# Reviewing a minibinder against an XRE-family helix-turn-helix domain

The target is the XRE-family helix-turn-helix domain of a DNA-binding transcriptional regulator from Clostridiaceae.

Target sequence: MTIVAKNENLRAARLRSGMSIRMLSKTAGLSTATVSKIENKKSMPNPSTAKKICEALNSDFDNLFEITESGKGV

Starting design, an 89-residue minibinder: SSEIKRLENEVDKAISAINNIISELFSLGKEELENKLDALDKAVGKIDMRIAELVKAGKATEESLLKLASQVSEIEEKIDEVRKKVKSQ

Co-folded model of the target and the binder:
Amino acid sequence: MTIVAKNENLRAARLRSGMSIRMLSKTAGLSTATVSKIENKKSMPNPSTAKKICEALNSDFDNLFEITESGKGV
Amino acid sequence: SSEIKRLENEVDKAISAINNIISELFSLGKEELENKLDALDKAVGKIDMRIAELVKAGKATEESLLKLASQVSEIEEKIDEVRKKVKSQ
Repeated sequence: MTIVAKNENLRAARLRSGMSIRMLSKTAGLSTATVSKIENKKSMPNPSTAKKICEALNSDFDNLFEITESGKGV
Repeated sequence: SSEIKRLENEVDKAISAINNIISELFSLGKEELENKLDALDKAVGKIDMRIAELVKAGKATEESLLKLASQVSEIEEKIDEVRKKVKSQ
């Protein structure tokens, strides 16, 4: 099982909150590279990382992410 | 629309800037490369912040702004990749 960002939803939620990637990264306690790659589906977050992003954006997991059984990161 | 054009121009300049830094990887010293990357990172961050402000305000076509934000995100990834190469010098 893997966690995959809903990339359009994640990017839109971030931007609608008025947050740059740098601001989201700072708020979530993650590197900018980590947030950027997750948003572009180039990295698959672990549950802790996904939780940090959800908390930083004040958004539910199901809005930003989905769980897949066979997804490989790109 | 004029805001989107200004942002498009700034994104193009950022793409050119990162490509120039890449072309200089083996001819410039570590400190100069890091300074250039820091300056570019700050410029790209301002673009990303302006995009976020426009989307939140609802003042321009969100689809166009999301496309620009995707390009900015790719530049930020490239900056990180280049910064790692510079650190390993």

The site is largely helical and rich in positive charge. Target R11, R14, R16, R22, K37 and K42 lie among the nonpolar L15, M19, I21 and M23 and the polar T32, S36 and N40. The binder meets it with helix 2 (including positions 41 to 56) and helix 3 (including 62 to 84). Every structure and outcome here comes from computation, and no affinity is measured.

Each trial starts from the best design so far. Changes are always in the binder, and target residues are marked as such.

## Trial 1: D48→F, E74→D, E76→V, D80→L

D48 forms a salt bridge with target R14, rests against target S20 and hydrogen-bonds to the backbone of target I21. E74 grazes target N40, E76 grazes target I21, and D80 lies against target A33.

The predicted effect on binding is strongly unfavorable. No reliable complex emerges, and the changes are dropped. Removing three acidic side chains opposite a basic surface is a plausible cause.

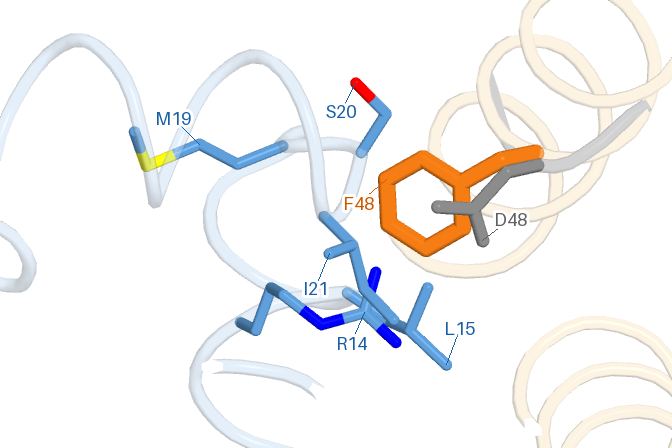
D48→F overlaid on the earlier pose near target R14, S20 and I21, with the old side chain gray, the new one orange and target residues blue. Dashes in these pictures mark polar contacts in a single prediction; the description keeps to bonds found in a majority of the models.

## Trial 2: D48→S, E62→R, L66→I, E76→M

D48 pairs with target R14 and E62 with target R16. L66 sits against target R11 and A12, while E76 brushes target I21.

With these changes, the binder is expected to grip the target far more loosely, and its placement is uncertain. Serine cannot replace the charge at 48, and R62 would face another arginine, so electrostatics may be responsible.

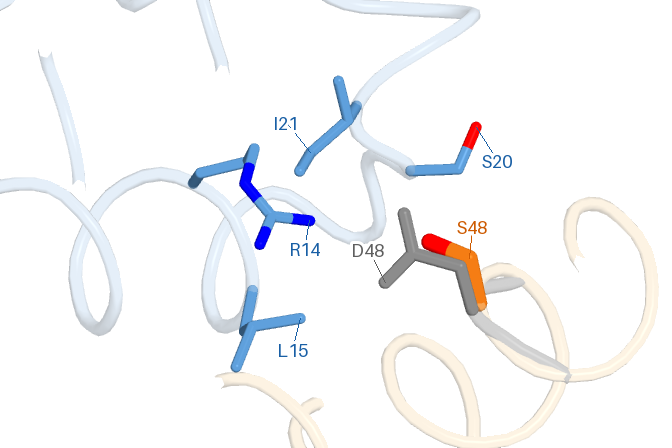
D48→S overlaid on the earlier pose beside target R14, S20 and I21.

## Trial 3: L66→F, A69→F

On helix 3, L66 touches target R11 and A12, and A69 touches target R11.

If both rings are introduced, predicted binding weakens sharply and no dependable pose remains. Two bulky groups about a turn apart may hold the helix away from the target.

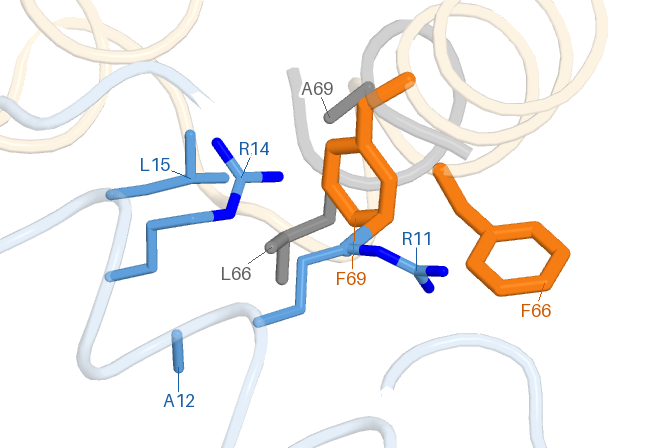
L66→F and A69→F near target R11, A12, R14 and L15.

## Trial 4: D48→Q, E62→D, S70→Y, E76→V

D48 and E62 make the salt bridges to target R14 and R16. S70 only skims target R11, as E76 does target I21.

Swapped into the best design so far, these changes severely impair modelled binding and leave the pose unresolved. Glutamine can hydrogen-bond but has no charge, and the shorter D62 may not reach its partner.

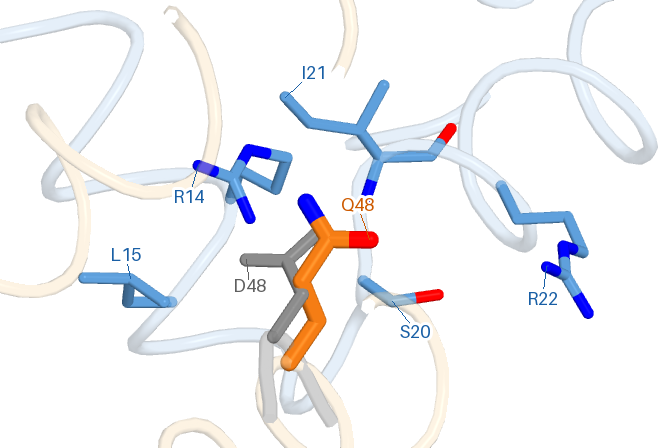
D48→Q beside target R14, S20, I21 and R22.

## Trial 5: V55→I, R83→L

V55 nestles against target L15 and R16. R83 has no lasting contact with the target.

Predicted binding suffers badly, with no trustworthy complex. Isoleucine adds only one carbon and R83 is not a contact, so the interface offers no clear explanation.

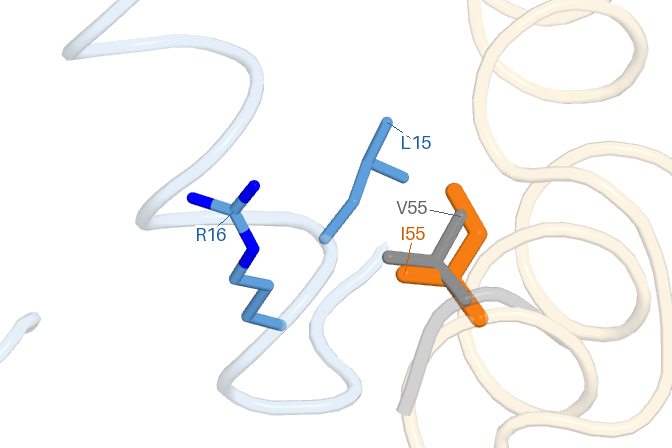
V55→I next to target L15 and R16.

## Trial 6: D41→Y, L66→N

D41 on helix 2 forms a salt bridge with target R22. L66 on helix 3 lies against target R11 and A12.

Computationally, this binder compares favorably and becomes the best design so far. Y41 rests on target R22, with a backbone hydrogen bond between them, and N66 hydrogen-bonds to target R11. E76 picks up a salt bridge to target R22 and E62 now touches target A12, though E77 loses its hydrogen bond to target N40. The likely benefit is that target R22 gains an aromatic neighbor while still having an acidic partner, but the two changes cannot be credited separately.

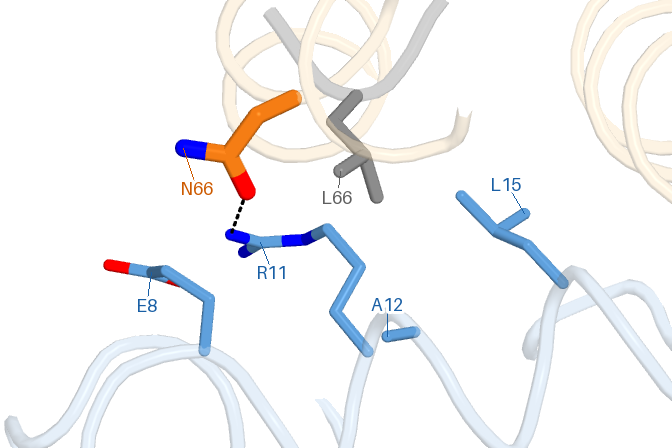
L66→N among target E8, R11, A12 and L15.

## Trial 7: M49→L, A69→Y

M49 lies across target S20 and M23, and A69 meets target R11.

The computed effect on binding is highly unfavorable, and the binder has no convincing placement. As in trial 3, a ring at 69 may be too large, although branched leucine could also fit less well than flexible methionine.

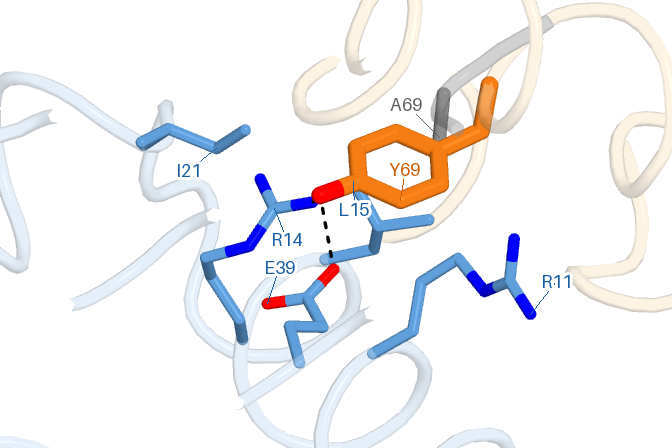
A69→Y near target R11, R14, L15, I21 and E39.

## Trial 8: E62→R, S73→A

E62 touches target A12 and pairs with target R16. S73 hydrogen-bonds to target S36 and N40.

Once these changes are made, the predicted grip is looser than that of the best design so far. R62 still touches target A12 but puts positive charge beside target R16, which V55 no longer contacts. A73 sits against target S36 and keeps the backbone hydrogen bond, while E77 loses its hold on that serine and S70 gains a backbone hydrogen bond with target N40. Repulsion at 62 is a reasonable suspect.

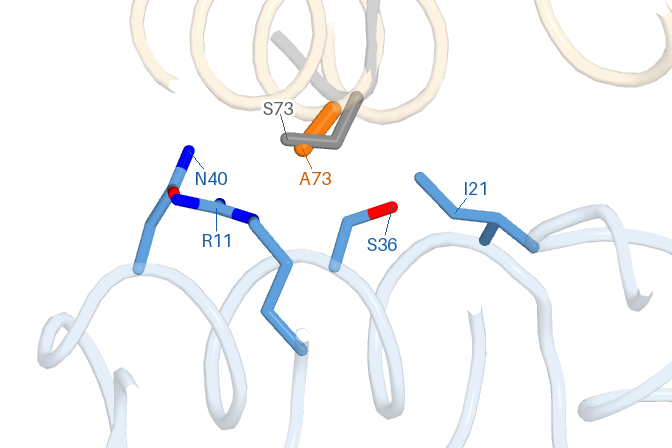
S73→A near target R11, I21, S36 and N40.

## Trial 9: E62→R, N66→E, E76→M, D80→K

E62 and E76 form salt bridges with target R16 and R22, and N66 hydrogen-bonds to target R11. D80 just reaches target T32 and A33.

With this set introduced, binding is predicted to weaken greatly, and no credible pose is found. Both salt bridges become impossible, and the added positive charge probably suits this basic site poorly.

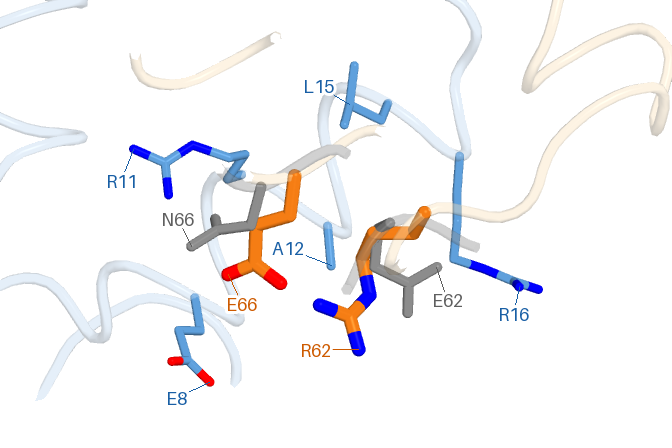
E62→R and N66→E near target E8, R11, A12 and R16.

## Trial 10: D48→E, K56→R

D48 links target R14 to the backbone of target I21. K56 leans on target S17 and G18.

These changes heavily impair predicted binding and leave the complex ill-defined. Both preserve charge, which points to geometry: glutamate's extra carbon may put the carboxylate out of register, or arginine may fit the target loop poorly.

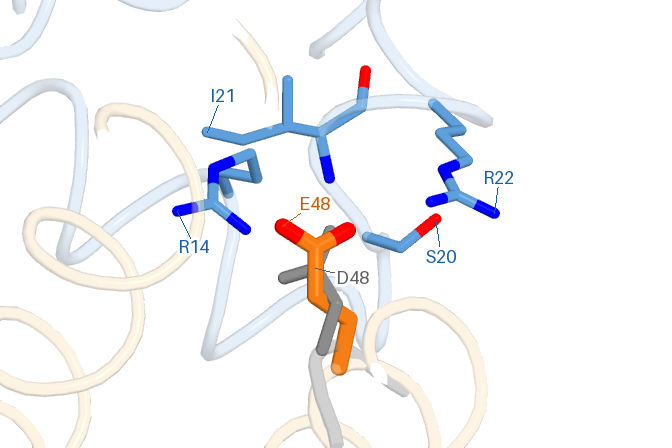
D48→E overlaid on the earlier pose beside target R14, S20, I21 and R22.

## Trial 11: Y41→F, A52→M

Y41 lies on target R22, with a backbone hydrogen bond. A52 sits against the target loop at G18 and M19.

Modelled binding suffers greatly, with no settled pose. A methyl group that already reaches the loop suggests little room for methionine, though losing the tyrosine hydroxyl may also matter.

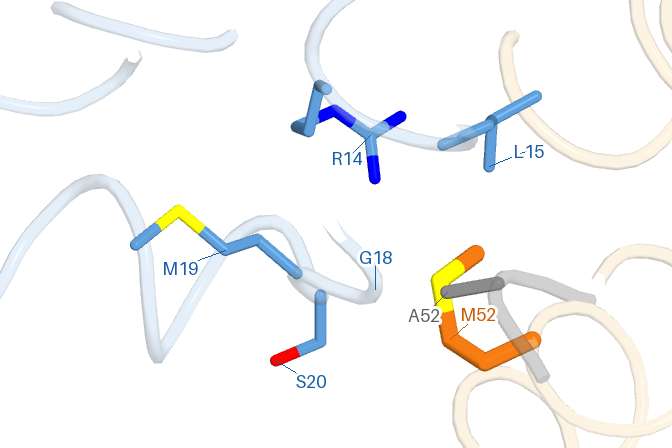
A52→M beside target L15, G18, M19 and S20.

## Trial 12: E62→P, N66→R, S73→A, E76→F

All four positions are on helix 3. E62 and E76 pair with target R16 and R22, N66 hydrogen-bonds to target R11, and S73 to target S36 and N40.

In the computation, this binder compares very favorably and becomes the best design so far. P62 fits against target A12, L15 and R16, and neighboring E63 takes over the salt bridge to that arginine. R66 pairs with target E8, an acid in this mostly basic site. A73 rests on target S36, and F76 spreads over target I21, R22 and T32.

D48 gains a hydrogen bond to the backbone of target R22, and S70 a backbone hydrogen bond with target N40. Y41 loses its backbone bond with target R22, and E77 its bond to target S36. Broader nonpolar contact with well-placed charges probably explains the gain, but no change is isolated, and S73→A also appears in the weaker trial 8.

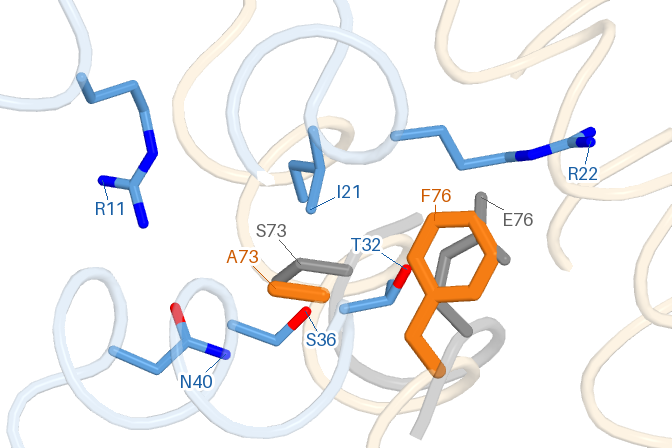
E76→F and S73→A near target I21, R22, T32, S36 and N40.

## Trial 13: K56→V, A73→H, F76→Y, E77→P

K56 touches target G18, A73 target S36, and F76 target I21, R22 and T32. E77 hydrogen-bonds to target N40 and pairs with target K42.

The predicted effect on binding is markedly unfavorable. V56 only brushes the target, Y76 keeps the ring's contacts, and H73 adds a hydrogen bond to target E39. P77 touches target A33, S36 and K37 but loses glutamate's polar bonds. The salt bridges from D48 to target R14 and from E63 to target R16 also disappear. Lost charge pairs, and perhaps a helix distorted by proline, seem to outweigh the gains.

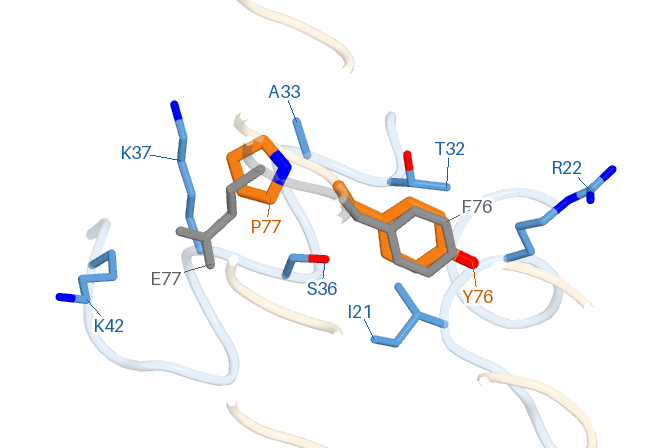
F76→Y and E77→P near target I21, R22, S36, K37 and K42.

## Trial 14: A52→F, V55→I, K56→L, R66→K

A52, V55 and K56 cover the target stretch from L15 to M19, while R66 pairs with target E8.

After these changes, the expected grip is far looser and the binder's position is indeterminate. Lysine keeps the charge at 66, so crowding from the enlarged 52 and 55 seems the likelier cause.

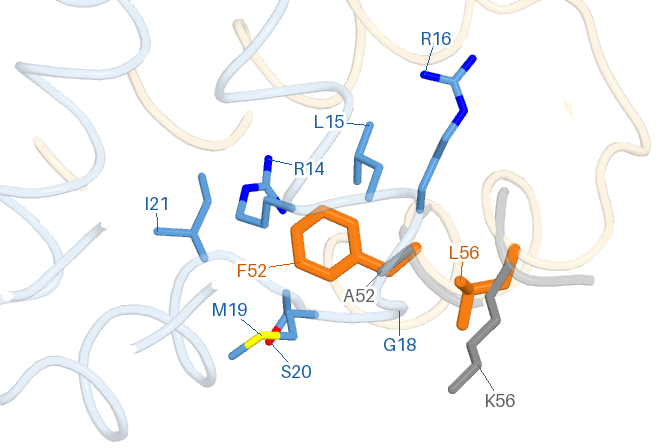
A52→F and K56→L overlaid on the earlier pose near target L15, R16, G18 and M19.

## Trial 15: I51→Q, E77→S

I51 rests against target L15. E77 lies along target S36 and K37 and bonds to target N40 and K42.

If both are replaced, computed binding weakens steeply. Q51 scarcely meets target L15, and S77 retains only contact with target K37. Losing a hydrophobic contact on one helix and a salt bridge on the other probably accounts for it.

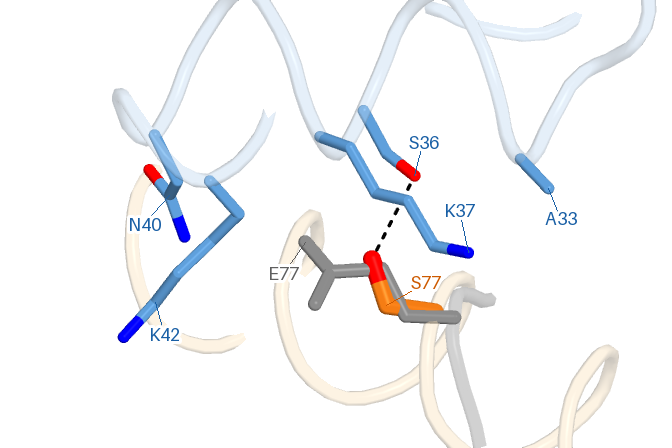
E77→S near target S36, K37, N40 and K42.

## Trial 16: D48→E, F76→A

D48 pairs with target R14 and hydrogen-bonds to the backbone of target I21 and R22. F76 covers target I21, R22 and T32.

Together the changes greatly impair predicted binding, and no reliable arrangement emerges. Alanine cannot fill the ring's space, and glutamate may again be too long for the aspartate's network.

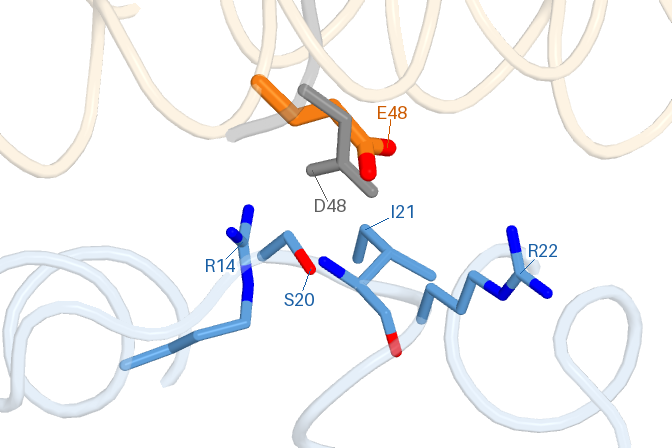
D48→E beside target R14, S20, I21 and R22.

## Trial 17: V55→I, V72→N

V55 contacts target L15 and R16, and V72 lightly touches target I21.

Predicted binding suffers a large drop. I55 keeps valine's partners, while N72 makes no steady contact. A73 and E77 gain hydrogen bonds with target S36, but D48 loses its bond to the backbone of target R22, M49 leaves target M23, and A69 leaves target R11. This suggests a shifted fit, which either change could cause.

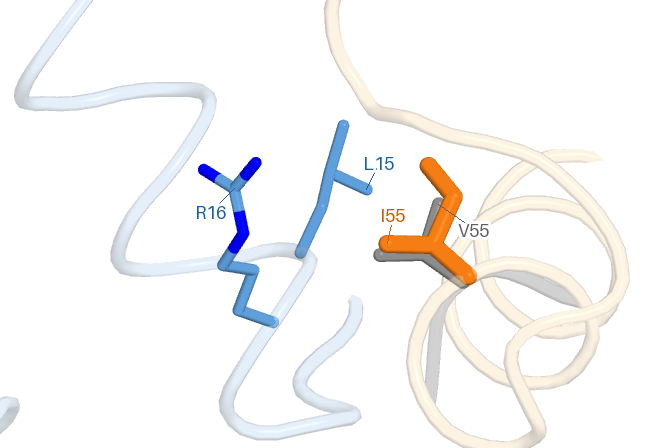
V55→I against target L15 and R16.

## Trial 18: Y41→S, A52→N, P62→W, A73→W

Y41 lies on target R22 and hydrogen-bonds to target T32. A52 meets target G18 and M19, P62 target A12, L15 and R16, and A73 target S36.

Computationally, this binder compares very unfavorably and has no well-supported pose. Three compact residues grow where the surfaces already meet, so crowding is likely, and serine gives up the ring at 41.

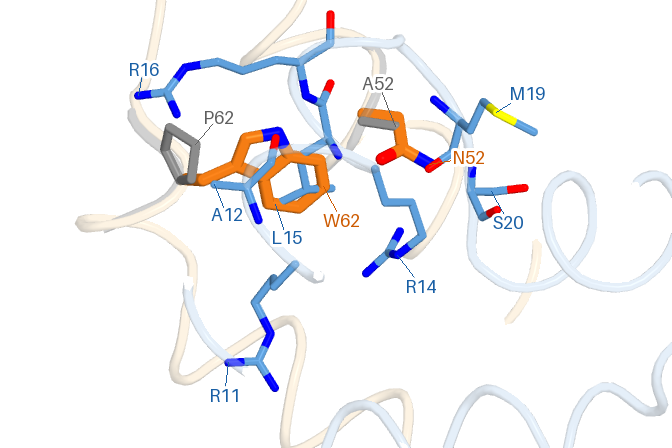
P62→W and A52→N overlaid on the earlier pose near target A12, L15, R16 and M19.

## The resulting design

The best design overall comes from trial 12 and carries D41→Y, E62→P, L66→R, S73→A and E76→F. It is predicted to bind far better than the start, with a confidently modelled interface.

Final sequence: SSEIKRLENEVDKAISAINNIISELFSLGKEELENKLDALYKAVGKIDMRIAELVKAGKATPESLRKLASQVAEIFEKIDEVRKKVKSQ

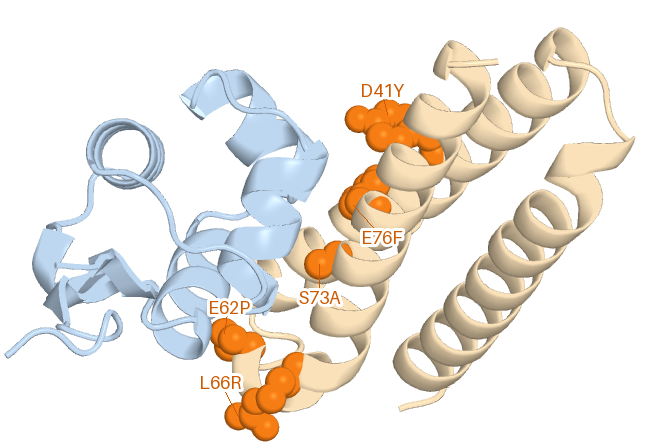
The whole final complex, with the target pale blue, the binder pale orange and side chains that differ from the start as orange spheres.

## What this target wants from a binder

Every trial combines changes, so preferences at single positions are inferences. On helix 2, the predictions favor aspartate at 48, reaching target R14 and the backbone of target I21 and R22. Every variant replacing it, even with glutamate, fares far worse. Around it, they favor M49 against target M23, I51 and V55 against target L15, and a small A52 against the target loop.

On helix 3, they favor compact residues at 62, 69 and 73, and charges with matching partners: E63 for target R16, R66 for target E8, and E77 for target K42. Aromatic Y41 and F76 both contact target R22, with F76 also covering target I21 and T32.

The predictions argue against larger side chains at 52, 55, 69 and 73, arginine at 62 beside target R16, a polar residue at 51, and removing the acid at 77.